Nanobody Design Against an MmcQ-like Protein: A Walk Through the Interface

Target, an MmcQ-like protein from Alphaproteobacteria (possibly one domain of it): MPEAKEDYPFGPDVQVFKIKDKLFAILTKRQGTHRINLKCHPEEALILREIFKDVIPGYHMNKMHWNTVILNNSIPDEEIKRMIDRSYCLVVKKLKKKIREVLEIKHGHKKVFNSFSSPWV
Starting binder, a nanobody: QVQLVESGGGSVQAGGSLRLSCAASGSVSSIIAYGWFRQAPGKEREGVAALIPRLGSAYYANSVKGRFTVSLDNAKNTVYLQMNSLKPEDTALYYCAAAAGKAGDIYGPESYAYWGQGTQVTVSA

Predicted complex (target, then binder):
């Protein structure tokens, strides 16, 4: 992810990922199970929860816009990657236009906006 | 209730292509996912591809990525499996399946309530 930054504000078991200081992912380890909180389009969020047992409303996040994904190998890796890409793109989409343009110039349109064509971004 | 009818199986030489079809009928609006499975003699049934209509997303087993493509024609309620660059290892009975409830494993047969009778695919060296 272009200019994605990680941080450990609550110890090694909570890993926070940001783009331009805006949160797009939280990776946690709780009782031996990894979970990732991701921003999601509200309609897609409801659909994902309906389909996958391991996708639940965002823990400690706005439940309309965030999902918690329990990483038990039940969800295909490519879906996890798409969810991460969409979360990143949703946050980038909310950045000021000039900031988005700088990101595109530095890293290329495809890398920054990989998921922008998705109806869920 | 949902009925699934597969067609398009057959014999082909290695490197060839086949397109399987699965026509769904009945309560098709209740279907949340379609899956393609295969079973070779003496082996367990394995997931090959899955498609979630409401998400427009497709998933593939590693052994078929880049060679197989799943798609849905909503107007015909028909799911397709385009199989390219076929190998003898792809020889199996291919099943179409549909899920109406949450999937614990999109590649797992236990997530799917409805099954077709299967269509044979044979790939010769």
């Amino acid at each position: 992810m272009p200019e994605a930054k990680e941080d450990y504000p609550f110890g090694p078991d909570v890993q926070v990922f940001k783009i331009k200081d805006k949160l797009f992912a939280i990776l946690t380890k709780r009782q031996g199970t990894h979970r990732i909180n991701l921003k999601c389009h509200p309609e897609e969020a409801l659909i994902l929860r309906e389909i996958f047992k391991d996708v639940i409303p965002g823990y400690h996040m706005n439940k309309m816009h965030w999902n918690t994904v329990i990483l038990n190998n039940s969800i295909p890796d490519e879906e996890i990657k798409r969810m991460i890409d969409r979360s990143y793109c949703l946050v980038v989409k909310k950045l000021k236009k000039k900031i988005r343009e700088v990101l595109e110039i530095k890293h290329g349109h495809k890398k920054v906006f990989n998921s922008f064509s998705s109806p869920w971004v | 209730q949902v009925q699934l009818v597969e067609s398009g199986g057959g014999s082909v030489q290695a490197g060839g292509s086949l397109r399987l079809s699965c026509a769904a009928s009945g309560s098709v609006s209740s279907i949340i996912a379609y899956g393609w499975f295969r079973q070779a003699p003496g082996k367990e049934r394995e997931g090959v591809a899955a498609l979630i209509p409401r998400l427009g997303s497709a998933y593939y087993a590693n052994s078929v990525k880049g060679r197989f493509t799943v798609s849905l024609d909503n107007a015909k309620n028909t799911v397709y499996l385009q199989m390219n660059s076929l190998k003898p290892e792809d020889t199996a009975l291919y099943y179409c399946a549909a899920a109406a409830g949450k999937a614990g494993d999109i590649y797992g047969p236990e997530s799917y309530a409805y099954w077709g009778q299967g269509t044979q695919v044979t790939v010769s060296a």

Both chains are numbered sequentially as shown. Everything here is computed, not measured: a structure prediction model supplies the complexes, and its confidence in each interface is the basis for judging each sequence change.

The site combines helical and loop residues of the target. Ile47, Leu48 and Ile51 offer a greasy surface, with Glu50 beside them. Phe52, Lys53, Ser74 and Pro76 lie in loops, while Glu78, Glu79 and Arg82 add charge from a helix. In the starting model, the binder's CDR2 covers much of this ground: Ile52 and Leu55 meet the apolar patch, Arg54 forms a salt bridge with target Glu50, and Tyr59 reaches target Pro76 and Glu79. Ile32 in CDR1 touches target Ile51. In CDR3, Ala103 pairs backbone to backbone with target Ile51 and Lys53, and Ile106 and Tyr107 lie against target Pro76.

Each design below starts from the current lead, so pause at each replacement and guess.

1. Carrying tyrosine in place of Ile52 and serine in place of Ala58, both in CDR2, the binder is predicted to bind worse than the starting design, which stays the current lead. Ile52 rests on target Ile51 and Phe52, and the backbone of Ala58 hydrogen-bonds to target Arg82. The model places neither new residue reliably, so the contacts cannot explain the drop or divide the blame.

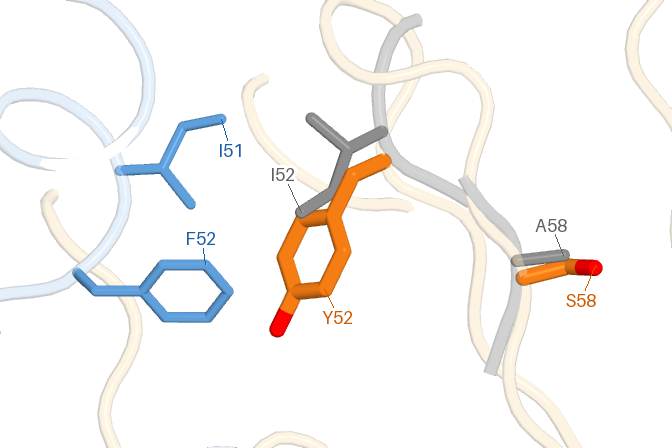
Tyrosine in place of Ile52 and serine in place of Ala58, with the old side chains in gray, the new ones in orange, and target Ile51 and Phe52 in blue. Each close-up shows one of several predicted models, with close polar atoms joined by dashes; the text counts only contacts that most of the models share.

2. With arginine in place of Tyr59, the variant's engagement with the target likely fades, and the lead is unchanged. Tyr59, in CDR2, lies against target Pro76 and Glu79 and hydrogen-bonds to Glu79. Arginine could in principle answer that acid, but the model gives it no dependable position. The loss of an aromatic ring beside proline may be what costs the design.

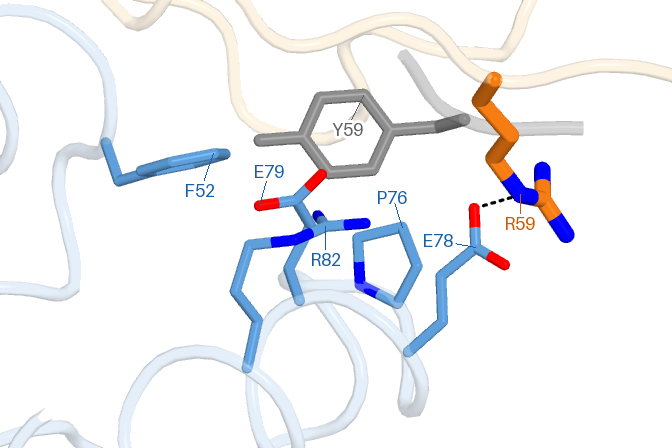
Arginine in place of Tyr59, shown with target Phe52, Pro76, Glu78, Glu79 and Arg82.

3. Due to tryptophan in place of Ala58 and leucine in place of Ile106, the modelled interaction is essentially undisturbed, and neither replacement is carried forward. Trp58 keeps the backbone hydrogen bond to target Arg82. Leu106, in CDR3, holds target Pro76 and adds Phe52. Binder Ser57 and Lys102 also gain hydrogen bonds, to target Glu79 and the backbone of Arg49. Leucine and isoleucine are similar in size and greasiness, which may be why so little changes.

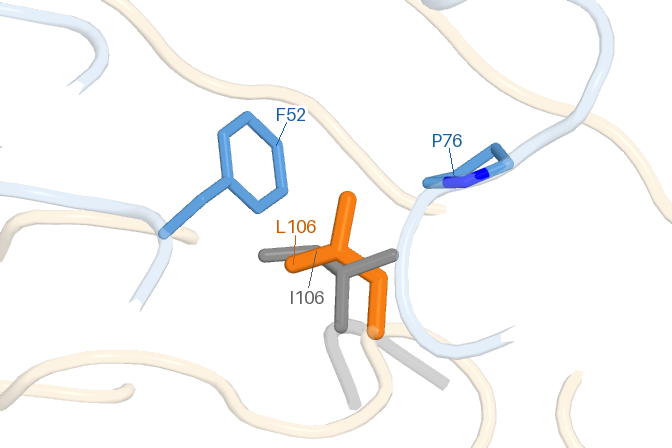
Leucine in place of Ile106, shown with target Phe52 and Pro76.

4. The mutant with arginine in place of Tyr59 and methionine in place of Ala103 should, by prediction, bind the target less avidly than the current lead, which stands. Ala103 contributes backbone hydrogen bonds to target Ile51 and Lys53; here neither new residue is confidently placed. Arginine at 59 already looks unfavorable on its own, so this design says little about methionine.

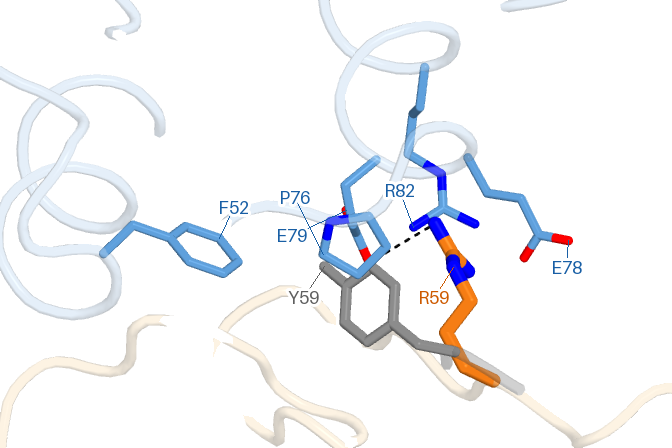
Arginine in place of Tyr59, shown with target Phe52, Pro76, Glu78, Glu79 and Arg82.

5. With tyrosine in place of Ser57 and valine in place of Ile106, this binder is predicted to grip the target better, and it becomes the current lead. Ser57, in CDR2, makes only slight contact with target Glu79 and Arg82. Tyr57 lies against Arg82 and hydrogen-bonds to target Glu44 and Arg86. Val106 touches target Phe52 as well as Pro76. Binder Leu55 gains target Trp120 but leaves Ile51. Tyrosine's larger, polar-tipped ring plausibly helps, though the two replacements are not separated.

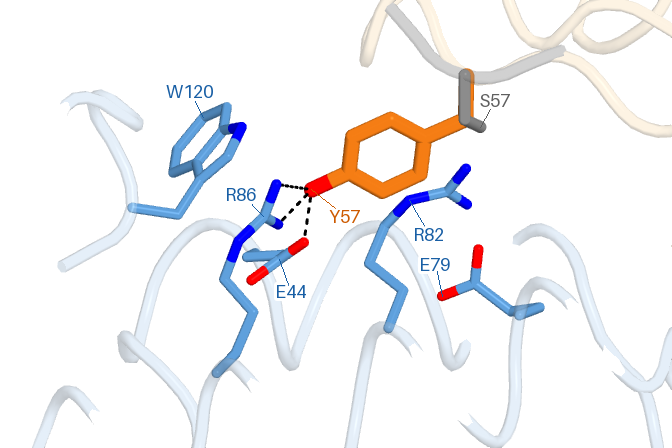
Tyrosine in place of Ser57, shown with target Glu44, Glu79, Arg82, Arg86 and Trp120.

6. Carrying glutamate in place of Tyr59 and methionine in place of Ala103, the binder is predicted to bind worse than the current lead, which remains in place. Glu59 still touches target Pro76 and gains a salt bridge with Arg82, but it loses Phe52 and puts its negative charge near target Glu79, a likely penalty. Met103 keeps the backbone pairing with target Ile51 and Lys53. Elsewhere, Tyr57 drops its hydrogen bonds to target Glu44 and Arg86.

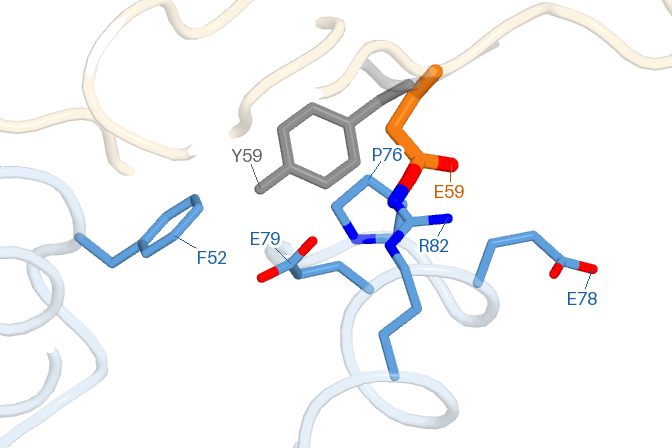
Glutamate in place of Tyr59, shown with target Phe52, Pro76, Glu78, Glu79 and Arg82.

7. With valine in place of Ala103 and phenylalanine in place of Tyr107, both in CDR3, the variant's engagement with the target likely intensifies, and both replacements join the current lead. Val103 preserves the backbone hydrogen bonds to target Ile51 and Lys53. Phe107 loses the steady contact Tyr107 had with target Pro76, while binder Leu55 and Lys102 both settle against target Ile51. Those gains may contribute, but the contacts do not show which replacement matters.

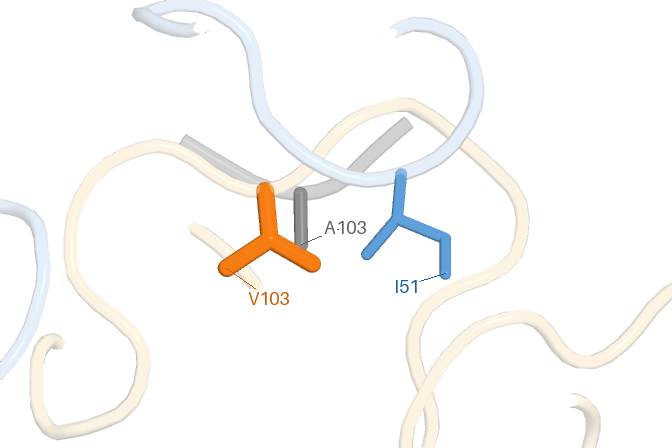
Valine in place of Ala103, shown with target Ile51.

8. Due to phenylalanine in place of Ile32, in CDR1, the predicted interaction is about as strong as before, and the lead keeps Ile32. Isoleucine touches target Ile51; phenylalanine touches Ile51 and Glu50. Binder Ile52 also meets target Phe52, and Tyr57 gains a hydrogen bond to Trp120. Both side chains are apolar, which may be why the exchange is tolerated.

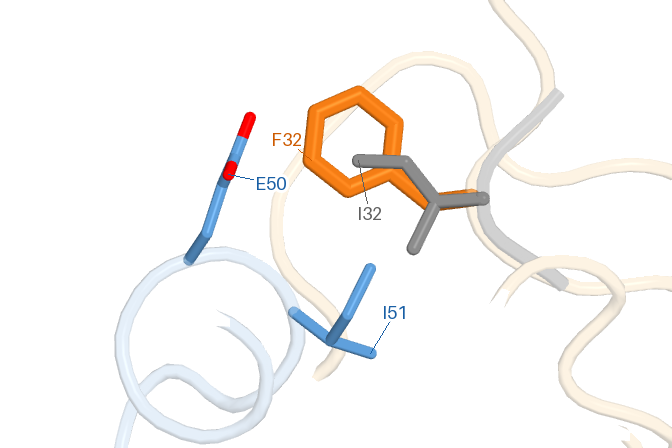
Phenylalanine in place of Ile32, shown with target Glu50 and Ile51.

9. The mutant with tryptophan in place of Val106 should, by prediction, bind the target more avidly than the current lead, and it takes over that role. Val106 reaches only target Pro76. Trp106 spreads over target Ile51, Phe52 and Pro76, and its backbone pairs with that of Ser74. Its large aromatic surface is the likely benefit. Around it, Tyr60 gains a backbone hydrogen bond to target Glu78, while Lys65 trades its salt bridge with Glu78 for packing.

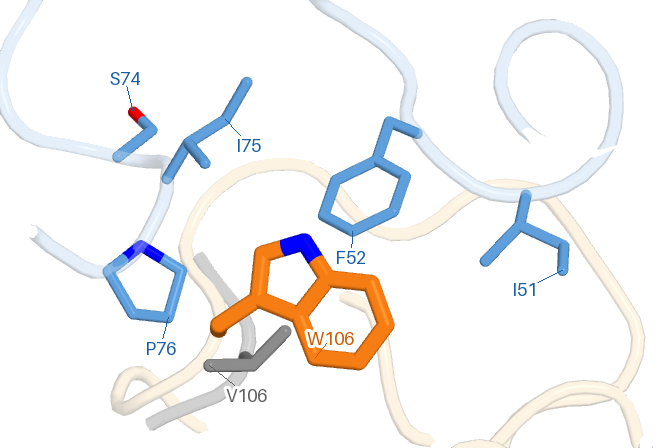
Tryptophan in place of Val106, shown with target Ile51, Phe52, Ser74, Ile75 and Pro76.

10. With isoleucine in place of Ala58, this binder is predicted to grip the target about the same, and Ala58 is retained. Either residue makes only marginal contact with target Glu78, so a bulkier apolar side chain has little to act on. Binder Lys65 regains its salt bridge with Glu78, without a clear predicted benefit.

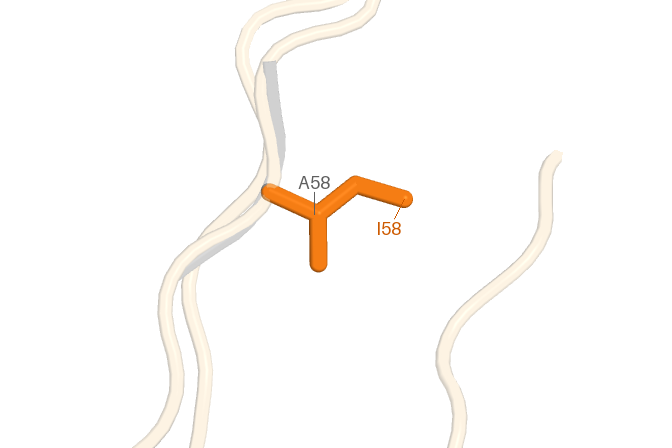
Isoleucine in place of Ala58, with no target residue close enough to be drawn.

11. Carrying threonine in place of Gly104 and glycine in place of Asp105, the binder is predicted to bind worse than the current lead, which is unchanged. Gly104 lies lightly near target Lys53, Asp54, Ser74 and Ile75; Thr104 packs on Lys53. Gly105 has no steady contact, and Asp105 had little. Meanwhile Val103 loses its backbone hydrogen bonds to target Ile51 and Lys53. That loss may explain the decline, but this design cannot say which replacement causes it.

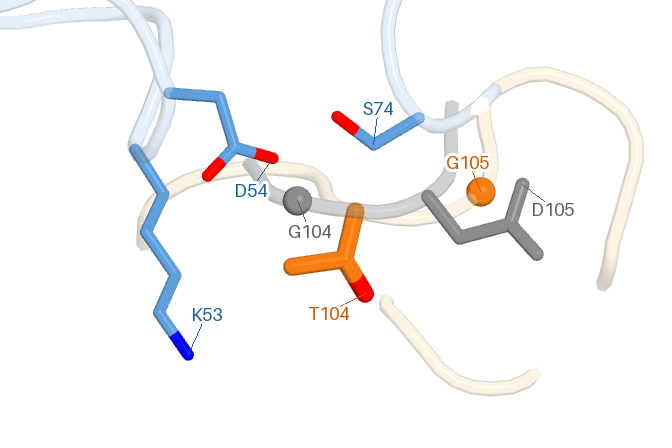
Threonine in place of Gly104 and glycine in place of Asp105, shown with target Lys53, Asp54 and Ser74.

12. With arginine in place of Tyr57, the variant's engagement with the target likely fades badly, and Tyr57 stays in the lead. Tyrosine hydrogen-bonds to target Glu44, Arg82 and Arg86 and packs on Arg82. Arginine forms salt bridges with target Glu44 and Glu79, but its positive charge also sits near Arg82 and Arg86, and that repulsion is a plausible cost. Binder Leu55 leaves target Trp120, and Tyr59 leaves Phe52.

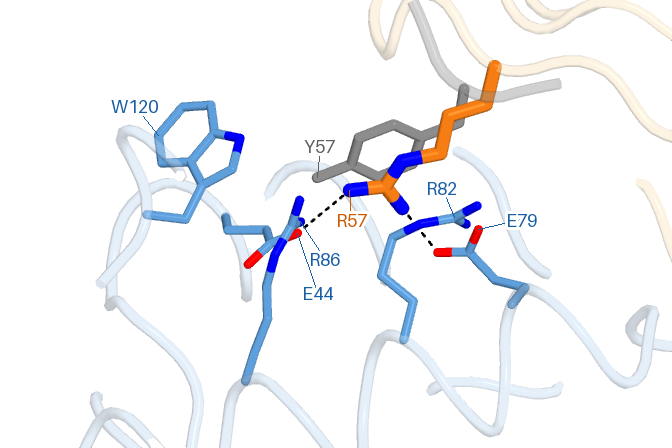
Arginine in place of Tyr57, shown with target Glu44, Glu79, Arg82, Arg86 and Trp120.

13. Due to isoleucine in place of Gly104, the predicted interaction is undermined, and glycine remains. Ile104 packs on target Lys53, yet Val103 again loses its backbone hydrogen bonds to target Ile51 and Lys53. This replacement stands alone, so the fault lies at position 104; the added bulk probably disturbs the neighboring pairing.

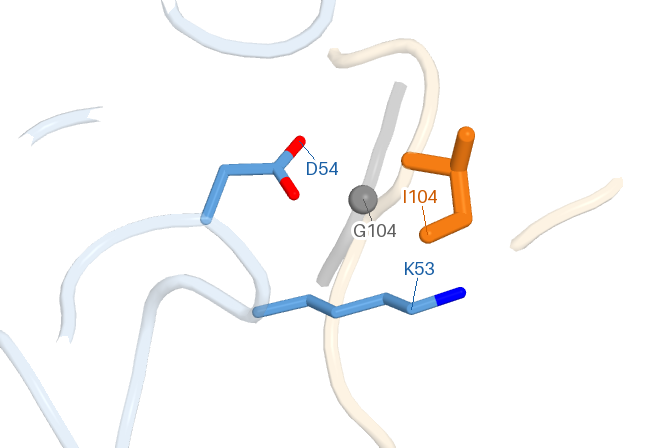
Isoleucine in place of Gly104, shown with target Lys53 and Asp54.

14. The mutant with glutamate in place of Tyr57 and asparagine in place of Tyr59 should, by prediction, bind the target far less avidly than the current lead, which stands. Glu57 forms salt bridges with target Arg82 and Arg86 but lies near Glu79, a like charge. Asn59 hydrogen-bonds to target Glu79 and Arg82 and keeps Pro76, but loses Phe52. Giving up two aromatic rings may weigh heavily, though the separate costs are unknown.

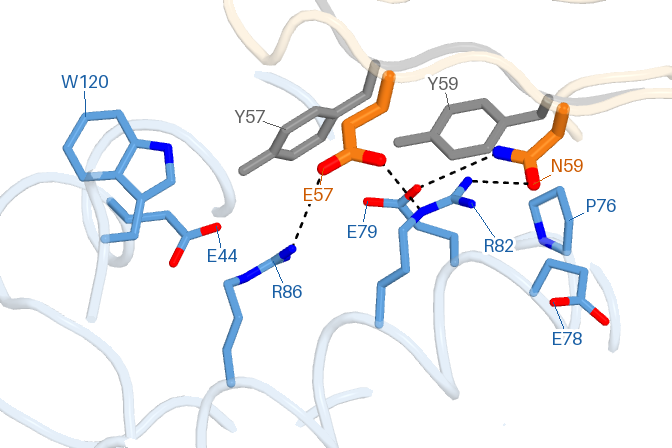
Glutamate in place of Tyr57 and asparagine in place of Tyr59, shown with target Glu44, Pro76, Glu78, Glu79, Arg82, Arg86 and Trp120.

15. With phenylalanine in place of Tyr57, this binder is predicted to grip the target worse, and tyrosine is kept. Phe57 retains the ring but lacks the hydroxyl, and the hydrogen bonds to target Glu44, Arg82 and Arg86 disappear; it packs on Glu79 instead. Losing that polar group is the likely reason. Binder Leu55 also moves off target Trp120.

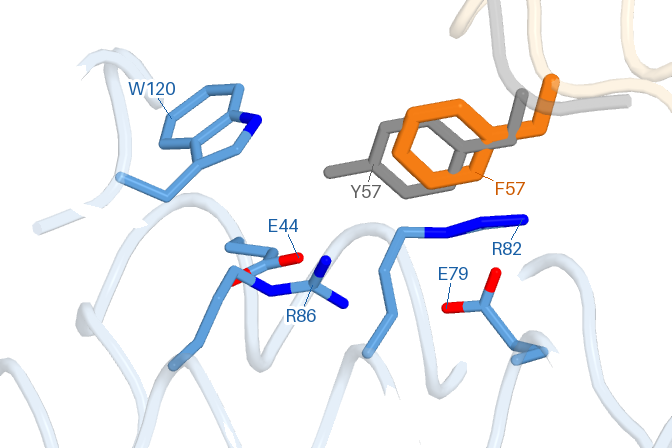
Phenylalanine in place of Tyr57, shown with target Glu44, Glu79, Arg82, Arg86 and Trp120.

The overall best is therefore the design that took tryptophan at 106. It differs from the start by Tyr57, Val103, Trp106 and Phe107, and is predicted to bind far better, with moderate confidence in its modelled interface. In that model, Phe107 does rest on target Pro76.

Final binder: QVQLVESGGGSVQAGGSLRLSCAASGSVSSIIAYGWFRQAPGKEREGVAALIPRLGYAYYANSVKGRFTVSLDNAKNTVYLQMNSLKPEDTALYYCAAAAGKVGDWFGPESYAYWGQGTQVTVSA

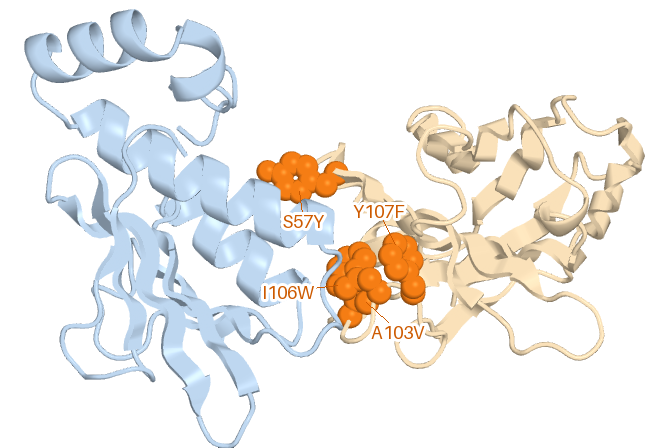
The whole final complex, with the target in pale blue, the binder in pale orange, and the side chains that differ from the start as orange spheres.

What does this target want from a binder? The predictions favor tyrosine at 57, where target Glu44, Glu79, Arg82 and Arg86 crowd together. A neutral ring with a hydroxyl suits that mixture; phenylalanine cannot make the hydrogen bonds, and a full charge of either sign finds a like charge nearby. They also favor tyrosine at 59, against target Phe52, Pro76 and Glu79. Arginine alone is unfavorable there, and glutamate and asparagine appear only in weaker designs that carry a second replacement.

At 106, a broad aromatic side chain suits the apolar ground of target Ile51, Phe52 and Pro76, and tryptophan earns that credit alone. At 103, valine is compatible with the backbone pairing to target Ile51 and Lys53, but its benefit is tied to Phe107. Next door, keep Gly104: isoleucine alone is unfavorable, and threonine points the same way in a paired change.

Some positions are forgiving. Isoleucine and phenylalanine look equivalent at 32, and extra apolar bulk at 58 brings no clear gain. Arg54, facing target Glu50, and Leu55, on the greasy patch, recur in the model but are never replaced, so their importance remains an inference. The broader lesson is to match the whole neighborhood: a new salt bridge may not repay a lost ring or a nearby like charge.